# Nanobody substitutions at a charged helical surface of YusQ

The site on YusQ, a probable tautomerase from Bacillus, posed a problem of mixed charge. Its helices and adjoining loops displayed lysine and arginine alongside glutamate and aspartate, with few hydrophobic residues among them. A binder covering such a surface must compensate for the water it displaces from polar groups of both signs.

All structures and outcomes described here are model predictions, and none comes from an experiment.

Target sequence: MPFVQIHLRSGRSEVWLQKLSRTIHQSMIEEINVPEDDYFQVIRQYEKSEFFYDPFYLQVERTDELIYIHFTLKQSRTTEQKKALYRSIASRIHSELGVRKEDVFIMLAGNQDEDWSFGNGRAQMIE

Starting nanobody: EVQLVESGGGLVQPGGSLRLSCAASGFTFSFSFMYWVRQAPGKGLEWVSEISSSGNWKKYPDSVKGRFTISRDNAKNTLYLQMNSLRPEDTAVYYCAKLQFYGGGREYLYRGQGTLVTVSS

The two are predicted to dock like this:
């Protein structure tokens, strides 16, 4: 079960943010086999004084349109699945939301079944 | 080039039903959120329905909720609107639409030529 944290500058409409969330989820469904209703995300918007990035690190030019996407998910996906996920997210966000692919920043943190409690103080994945 | 072609409009009595279709081309339909919008005589555009790219998420205003159902067939590049329990106030030209975002928060609504729905006794 993935948890997605999305961080970006303030100023986008509610419709745009909703489309961003759904677009990322669709890439997860198609590229890493996430069920459609396995949908847990937060979006956090920032003022200029709270949002920092290097404009050129690793020869990628970044702008204030930068989106940080942080995934926490079970460590079971292959490198090929992860690469496909990165490409799909960047491509869909570009085509549907008008954000440059250079401004799509993705990081994955893997964990284990015992690292999840979906409520009620239970560890449902190891029961 | 984005092309959207609506069909299925017509004259129907109050309480009746119609199903609208929209043939889409010139873009990756399966990536795109799609919309139905309408324009009643002498009025501005009114949003009627929204559907996500896979069809797993749909949204309606209160004026049509429970009576209208949006759906899509991504294999056929086709969008649908099932309209039930039609009322005279649903009389309008109905447009299939795609909302495209560009950099810097700019947006543009592509729509077809529309199909007329008349609800009258």
């Amino acid at each position: 079960m993935p948890f997605v944290q999305i961080h970006l500058r303030s100023g986008r409409s509610e419709v745009w943010l909703q489309k961003l969330s759904r677009t990322i989820h669709q890439s997860m469904i198609e590229e890493i086999n996430v069920p459609e209703d396995d949908y847990f995300q937060v979006i956090r918007q920032y003022e200029k004084s709270e949002f920092f990035y290097d404009p050129f690190y690793l020869q990628v030019e970044r702008t204030d349109e930068l989106i940080y996407i942080h995934f926490t998910l079970k460590q079971s996906r292959t490198t090929e699945q992860k690469k496909a996920l990165y490409r799909s997210i960047a491509s869909r966000i570009h085509s549907e939301l008008g954000v440059r692919k250079e401004d799509v920043f993705i990081m994955l943190a893997g964990n284990q079944d015992e690292d999840w409690s979906f409520g009620n103080g239970r560890a449902q994945m190891i029961e | 080039e984005v092309q959207l072609v609506e069909s299925g409009g017509g004259l129907v009595q109050p309480g009746g039903s119609l199903r609208l279709s929209c043939a889409a081309s010139g873009f990756t339909f399966s990536f795109s959120f799609m919309y139905w919008v309408r324009q009643a005589p002498g009025k501005g555009l009114e949003w009627v329905s929204e559907i996500s790219s896979s069809g797993n998420w749909k949204k309606y205003p209160d004026s049509v909720k429970g009576r209208f159902t949006i759906s899509r067939d991504n294999a056929k590049n086709t969008l649908y609107l099932q309209m039930n329990s039609l009322r005279p106030e649903d009389t309008a030209v109905y447009y299939c639409a795609k909302l495209q975002f560009y950099g810097g928060g700019r947006e543009y609504l592509y729509r077809g030529q529309g199909t007329l729905v008349t609800v009258s006794s």

Residues are numbered sequentially along each chain, without an antibody numbering scheme. Each variant was built on and compared with the reference, meaning the best design up to that point.

## CDR1, CDR2 and the tip of CDR3

Phe31Tyr + Gly103Arg was predicted to bind more tightly than the starting nanobody. In CDR1, Tyr31 kept the phenylalanine's contacts with target Arg92 and Glu96 and also reached Ser91. In CDR3, Gly103 had formed a backbone hydrogen bond with target Gly98. Arg103 instead made a salt bridge to target Glu65 and lay against target Arg100, despite their like charges. Binder Trp57 lost contact with target Gln18. The new ion pair was a plausible source of the gain, although neither substitution was tested alone. Both were carried forward.

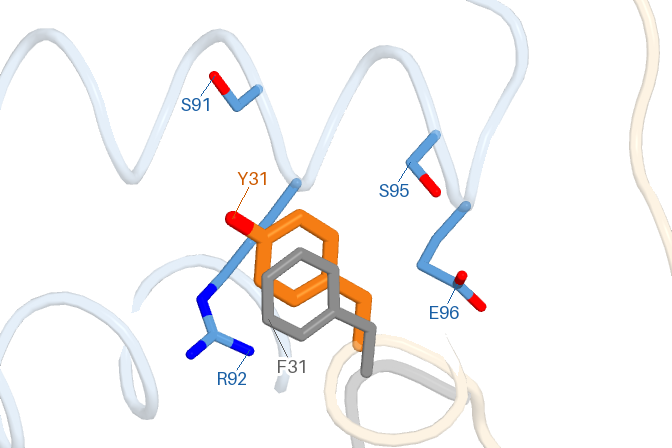
Phe31Tyr beside target Ser91, Arg92, Ser95 and Glu96, with the old side chain in gray, the new one in orange and target residues in blue. Each close-up shows one of several predicted models, with close polar atoms joined by dashes; the text counts only contacts that most of the models share.

Ser53Gln + Asn56Arg + Tyr108Arg was computed to be favorable. In CDR2, Ser53 had only grazed target Gln26 and Arg92, whereas the longer glutamine formed a hydrogen bond with target Thr23. Arg56 rested against target Glu36 as asparagine had, but now offered a complementary charge. Binder position 108 made no lasting contact with either side chain. The contacts thus pointed toward CDR2, without separating the contributions. This variant became the reference.

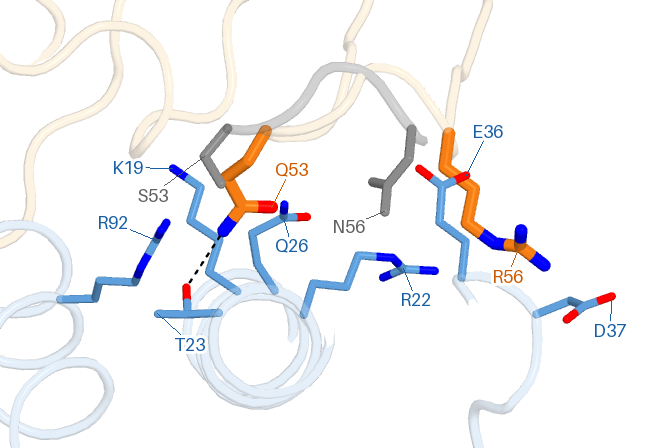
Asn56Arg and Ser53Gln near target Thr23, Gln26, Glu36 and Asp37.

Tyr31Phe + Ser52Leu left predicted affinity essentially unchanged. Either ring at binder position 31 lay against target Arg92 and Glu96. Leu52 reached target Arg22, where serine had made no stable contact, while binder Gln53 and Trp57 gained contacts with target Gln26 and Glu36, respectively. The tyrosine hydroxyl and the added packing may both have mattered little, or their effects may have cancelled. The reference was retained.

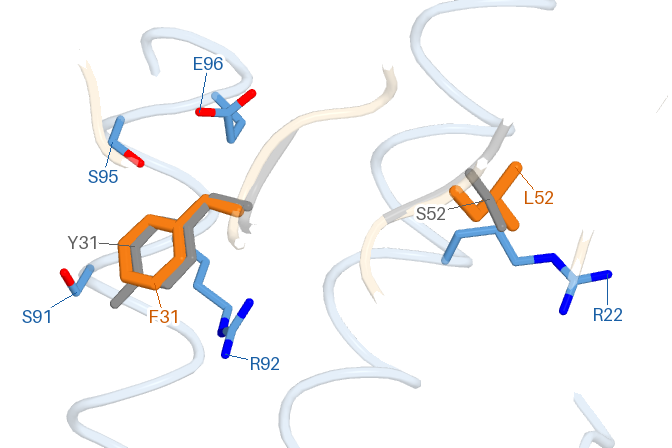
Tyr31Phe and Ser52Leu with target Arg22, Arg92 and Glu96.

Gln53Ser alone was predicted to impair binding. The hydrogen bond to target Thr23 gave way to one with target Arg92. Binder Phe101 also gained a backbone hydrogen bond to target Gly98 and lost contact with Val15. This reversion isolated the value of glutamine, which was kept, and suggested that its reach to Thr23 was worth more than the replacement bonds.

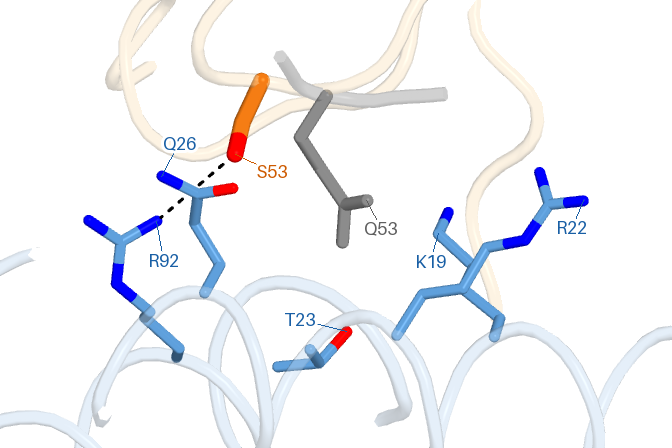
Gln53Ser among target Arg22, Thr23, Gln26 and Arg92.

## The aromatic patch and its polar neighbors

With Phe33Glu + Phe101Glu, predicted affinity was far lower. Phe33 had covered target Lys19 and Arg22, and Phe101 had nestled against target Val15, Trp16, Lys19 and Leu97. The variant could not be placed reliably on the target, so its contacts were unknown. Carboxylates might appear suited to these basic neighbors, but lysine and arginine also have long hydrocarbon stems, and the loss of rings able to cover them and the nearby hydrophobic residues was probably costly.

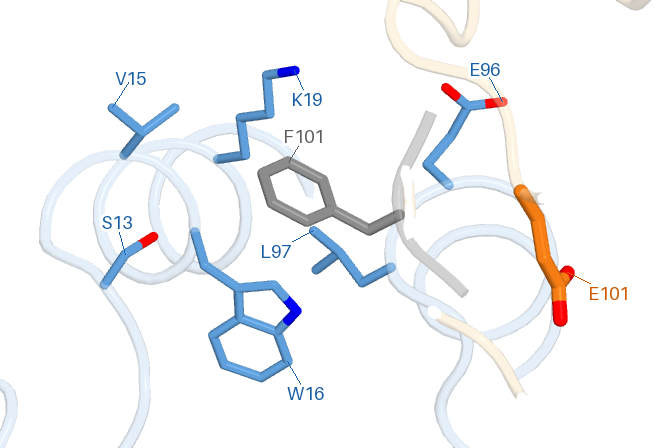
Phe101Glu laid onto the earlier design's pose, beside target Val15, Trp16, Lys19 and Leu97.

Tyr35Arg + Arg103Trp was computed to be strongly unfavorable. Tyr35 had hydrogen-bonded to target Lys19, whereas Arg35 merely brushed target Val15. Trp103 lay against target Glu65 and Arg100 and formed a backbone hydrogen bond with Gly98, but could not preserve the salt bridge. Binder Trp57 regained contact with target Gln18. Each substitution removed a polar pairing, so either could have accounted for the decline.

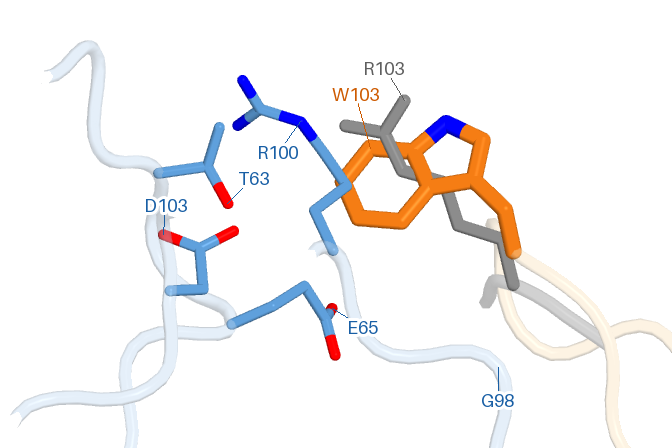
Arg103Trp near target Glu65, Gly98 and Arg100.

The Gln53Ser + Gln100Glu variant was predicted to bind much more weakly. In the reference, Gln53 bonded to target Thr23 and Gln100 to the backbone of target Ser95. No dependable bound arrangement emerged for the variant. The decline exceeded that of Gln53Ser alone, implicating Glu100, whose carboxylate cannot donate a hydrogen bond as an amide does.

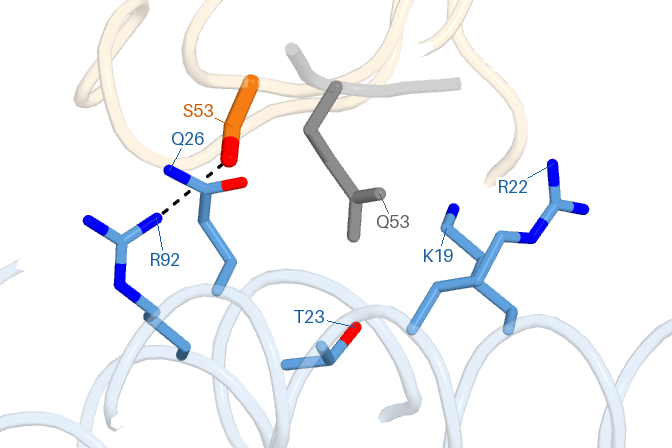
Gln53Ser with target Lys19, Thr23, Gln26 and Arg92.

Phe33Ile + Trp57Met + Arg103Ala was predicted to impair binding severely. Ile33 still touched target Lys19 and Arg22. Met57, however, gave up the tryptophan's packing against target Arg22 and Tyr39 and only skimmed Glu36. Ala103 lost the salt bridge to target Glu65 and scarcely reached Gly98. Binder Gln53 also exchanged its bond to target Thr23 for contact with Gln26. Shrinking three large side chains probably thinned the interface, though the cost could not be apportioned.

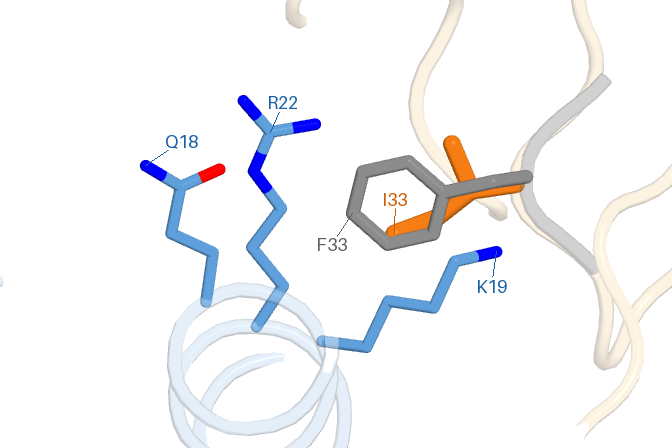
Phe33Ile beside target Gln18, Lys19 and Arg22.

For Gln53Ser + Ser54Leu, predicted affinity was lower. Ser53 hydrogen-bonded to target Gln26 in place of the glutamine's bond to Thr23. Leu54 settled against target Gln26 and Ile29, where serine had made only marginal contact with Gln26 and Glu36. The result resembled that of Gln53Ser alone, suggesting that extra hydrophobic contact did not make up for the missing glutamine.

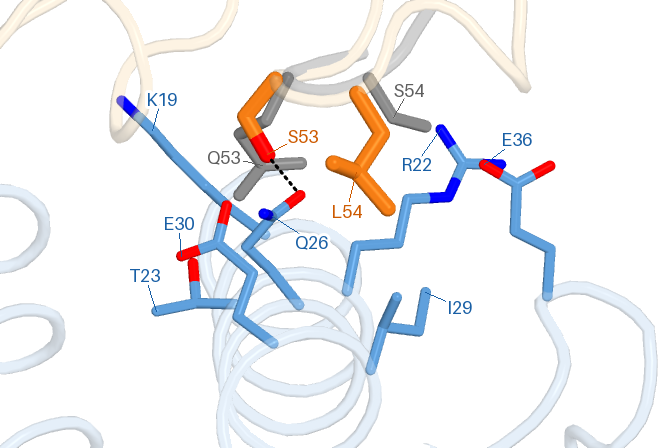
Ser54Leu and Gln53Ser near target Thr23, Gln26 and Ile29.

On its own, Phe33Glu was computed to be highly unfavorable. Glu33 formed a salt bridge with target Lys19, replacing the ring's packing against Lys19 and Arg22. Nearby, binder Gln53 lost its bond to target Thr23, binder Trp57 left target Arg22, and binder Lys59 came close to that same positive residue. An exposed ion pair apparently could not replace a ring that may also have supported the neighboring contacts. The reference remained unchanged throughout this group of variants.

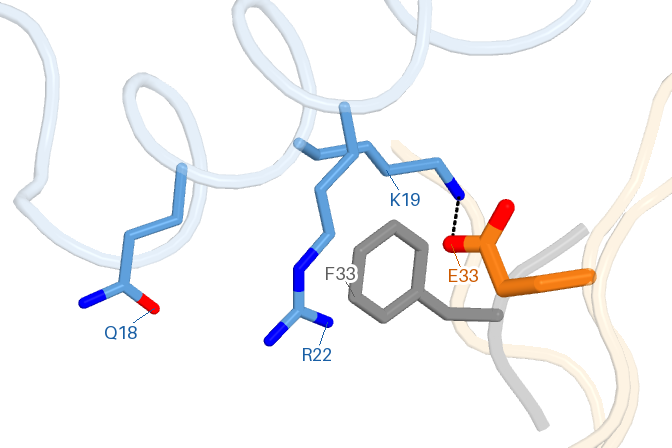
Phe33Glu facing target Gln18, Lys19 and Arg22.

## The acidic edges of the site

Gln53Ser + Arg56Asp + Arg108Lys gave a far lower predicted affinity. Ser53 bonded to target Arg92 instead of Thr23, and Asp56 placed a negative charge against target Glu36, where arginine had been. Binder position 108 remained without a stable contact, while binder Arg103 lost its salt bridge to target Glu65. Repulsion at Asp56 was the likeliest reason that the loss exceeded that of Gln53Ser alone.

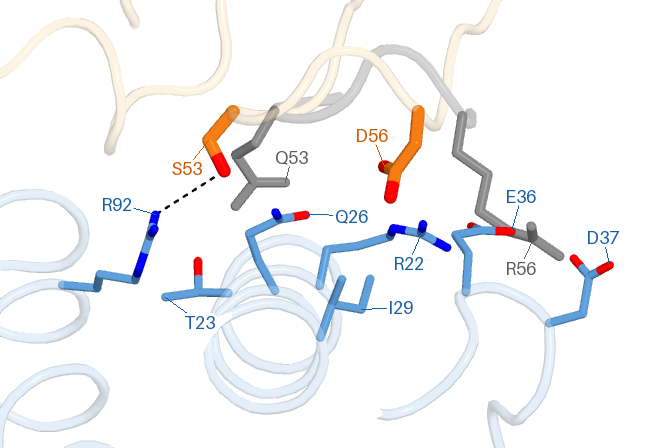
Arg56Asp and Gln53Ser with target Thr23, Glu36, Asp37 and Arg92.

Ser54Asp + Arg56Lys + Leu99Phe was predicted to bind more weakly. Asp54 touched target Gln26 more fully than serine had, but brought its carboxylate near target Glu36. Lys56 preserved both the positive charge and the contact with that glutamate. Phe99 lost the backbone hydrogen bond that Leu99 had made to target Lys19, while binder Phe101 gained one to target Gly98. Charge repulsion and the lost bond were both plausible causes, and the effect of lysine remained unresolved.

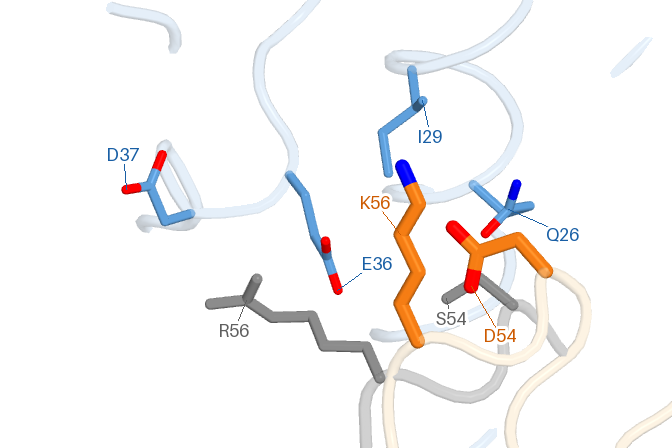
Arg56Lys and Ser54Asp near target Gln26, Glu36 and Asp37.

Ser32Thr + Phe33Ile + Lys98Thr was computed to be very unfavorable. Thr32 kept the hydrogen bond to target Glu96, and Ile33 kept contact with target Lys19 and Arg22. Thr98 lost the lysine's salt bridge to Glu96, and binder Gln100 lost its bond to target Ser95. New salt bridges joined binder Glu50 to target Arg22 and binder Arg56 to target Asp37, although binder Lys59 also approached the like-charged Arg22. The loss of Lys98 offered one explanation, but both variants containing Ile33 fared poorly, so that substitution may have contributed.

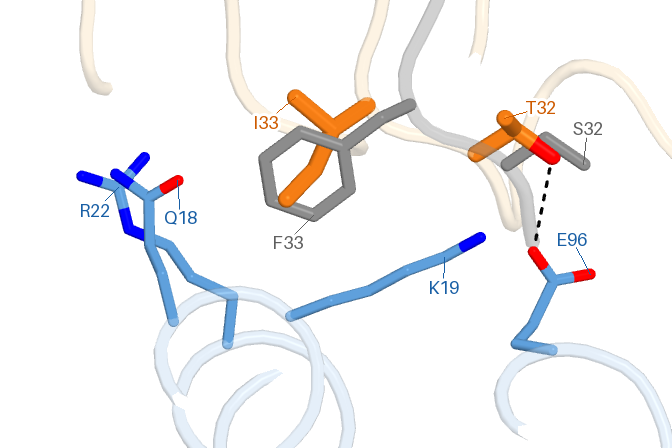
Phe33Ile and Ser32Thr with target Lys19, Arg22 and Glu96.

Gln100Asp was predicted to impair binding greatly. The hydrogen bond to the backbone of target Ser95 disappeared, and aspartate found no consistent partner. Binder Ser32 and Lys98 both lost their links to target Glu96, as did binder Arg103 to target Glu65. Together with the earlier glutamate variant, this suggested that an acid at binder position 100 removes a needed donor and unsettles the network around Glu96. The reference again stood.

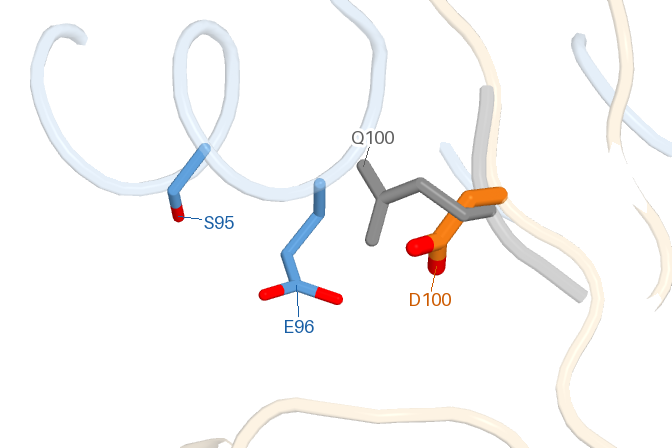
Gln100Asp beside target Ser95 and Glu96.

With Ser54Gly, predicted affinity was higher. Serine had made only glancing contact with target Gln26 and Glu36, and glycine retained just a light touch on Gln26, so the local contacts did not explain the gain. Glycine's greater backbone freedom may have let CDR2 sit more comfortably. The substitution was carried forward.

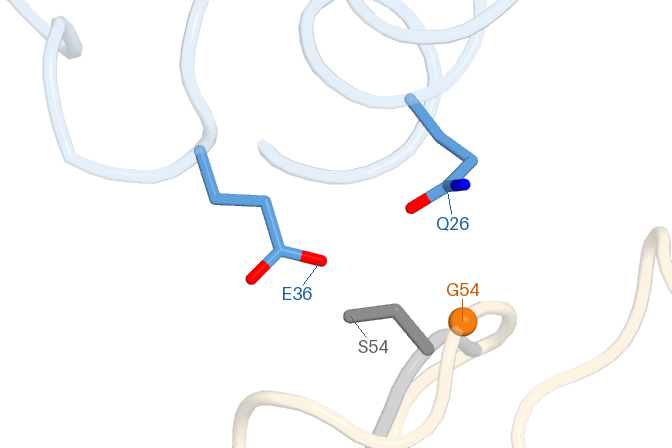
Ser54Gly near target Gln26 and Glu36.

## The interface as a whole

The Ser54Gly variant was the best design overall, differing from the start by Phe31Tyr + Ser53Gln + Ser54Gly + Asn56Arg + Gly103Arg + Tyr108Arg. It was predicted to bind far more tightly than the starting nanobody, with moderate confidence in the modelled interface.

Final sequence: EVQLVESGGGLVQPGGSLRLSCAASGFTFSYSFMYWVRQAPGKGLEWVSEISQGGRWKKYPDSVKGRFTISRDNAKNTLYLQMNSLRPEDTAVYYCAKLQFYRGGRERLYRGQGTLVTVSS

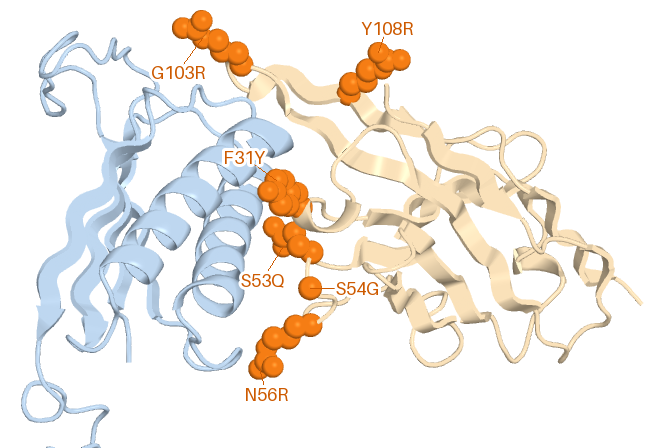
The final complex, with the target in pale blue, the binder in pale orange and side chains that differ from the start as orange spheres.

The predictions favored aromatic cover at the center of the site: binder Phe33 over target Lys19 and Arg22, Trp57 against target Arg22, His25 and Tyr39, and Phe101 against target Val15, Trp16 and Leu97. Of these rings, only Phe33 was tested alone. Neutral amides were preferred at binder positions 53 and 100, reaching target Thr23 and the Ser95 backbone, and glycine was preferred at 54. Binder Tyr35 and the Leu99 backbone supplied hydrogen bonds to target Lys19, and binder Ser32 bonded to target Glu96.

At the edges, the favored designs paired binder Arg56, Lys98 and Arg103 with target Glu36, Glu96 and Glu65, respectively, although that evidence came from combined substitutions. The predictions argued against acids at binder positions 33 and 100 and, less directly, against acids at 54, 56 and 101 or smaller side chains in place of the central rings. Overall, they favored meeting this target's acidic residues with positive charge while covering its Lys19 and Arg22 with aromatic side chains.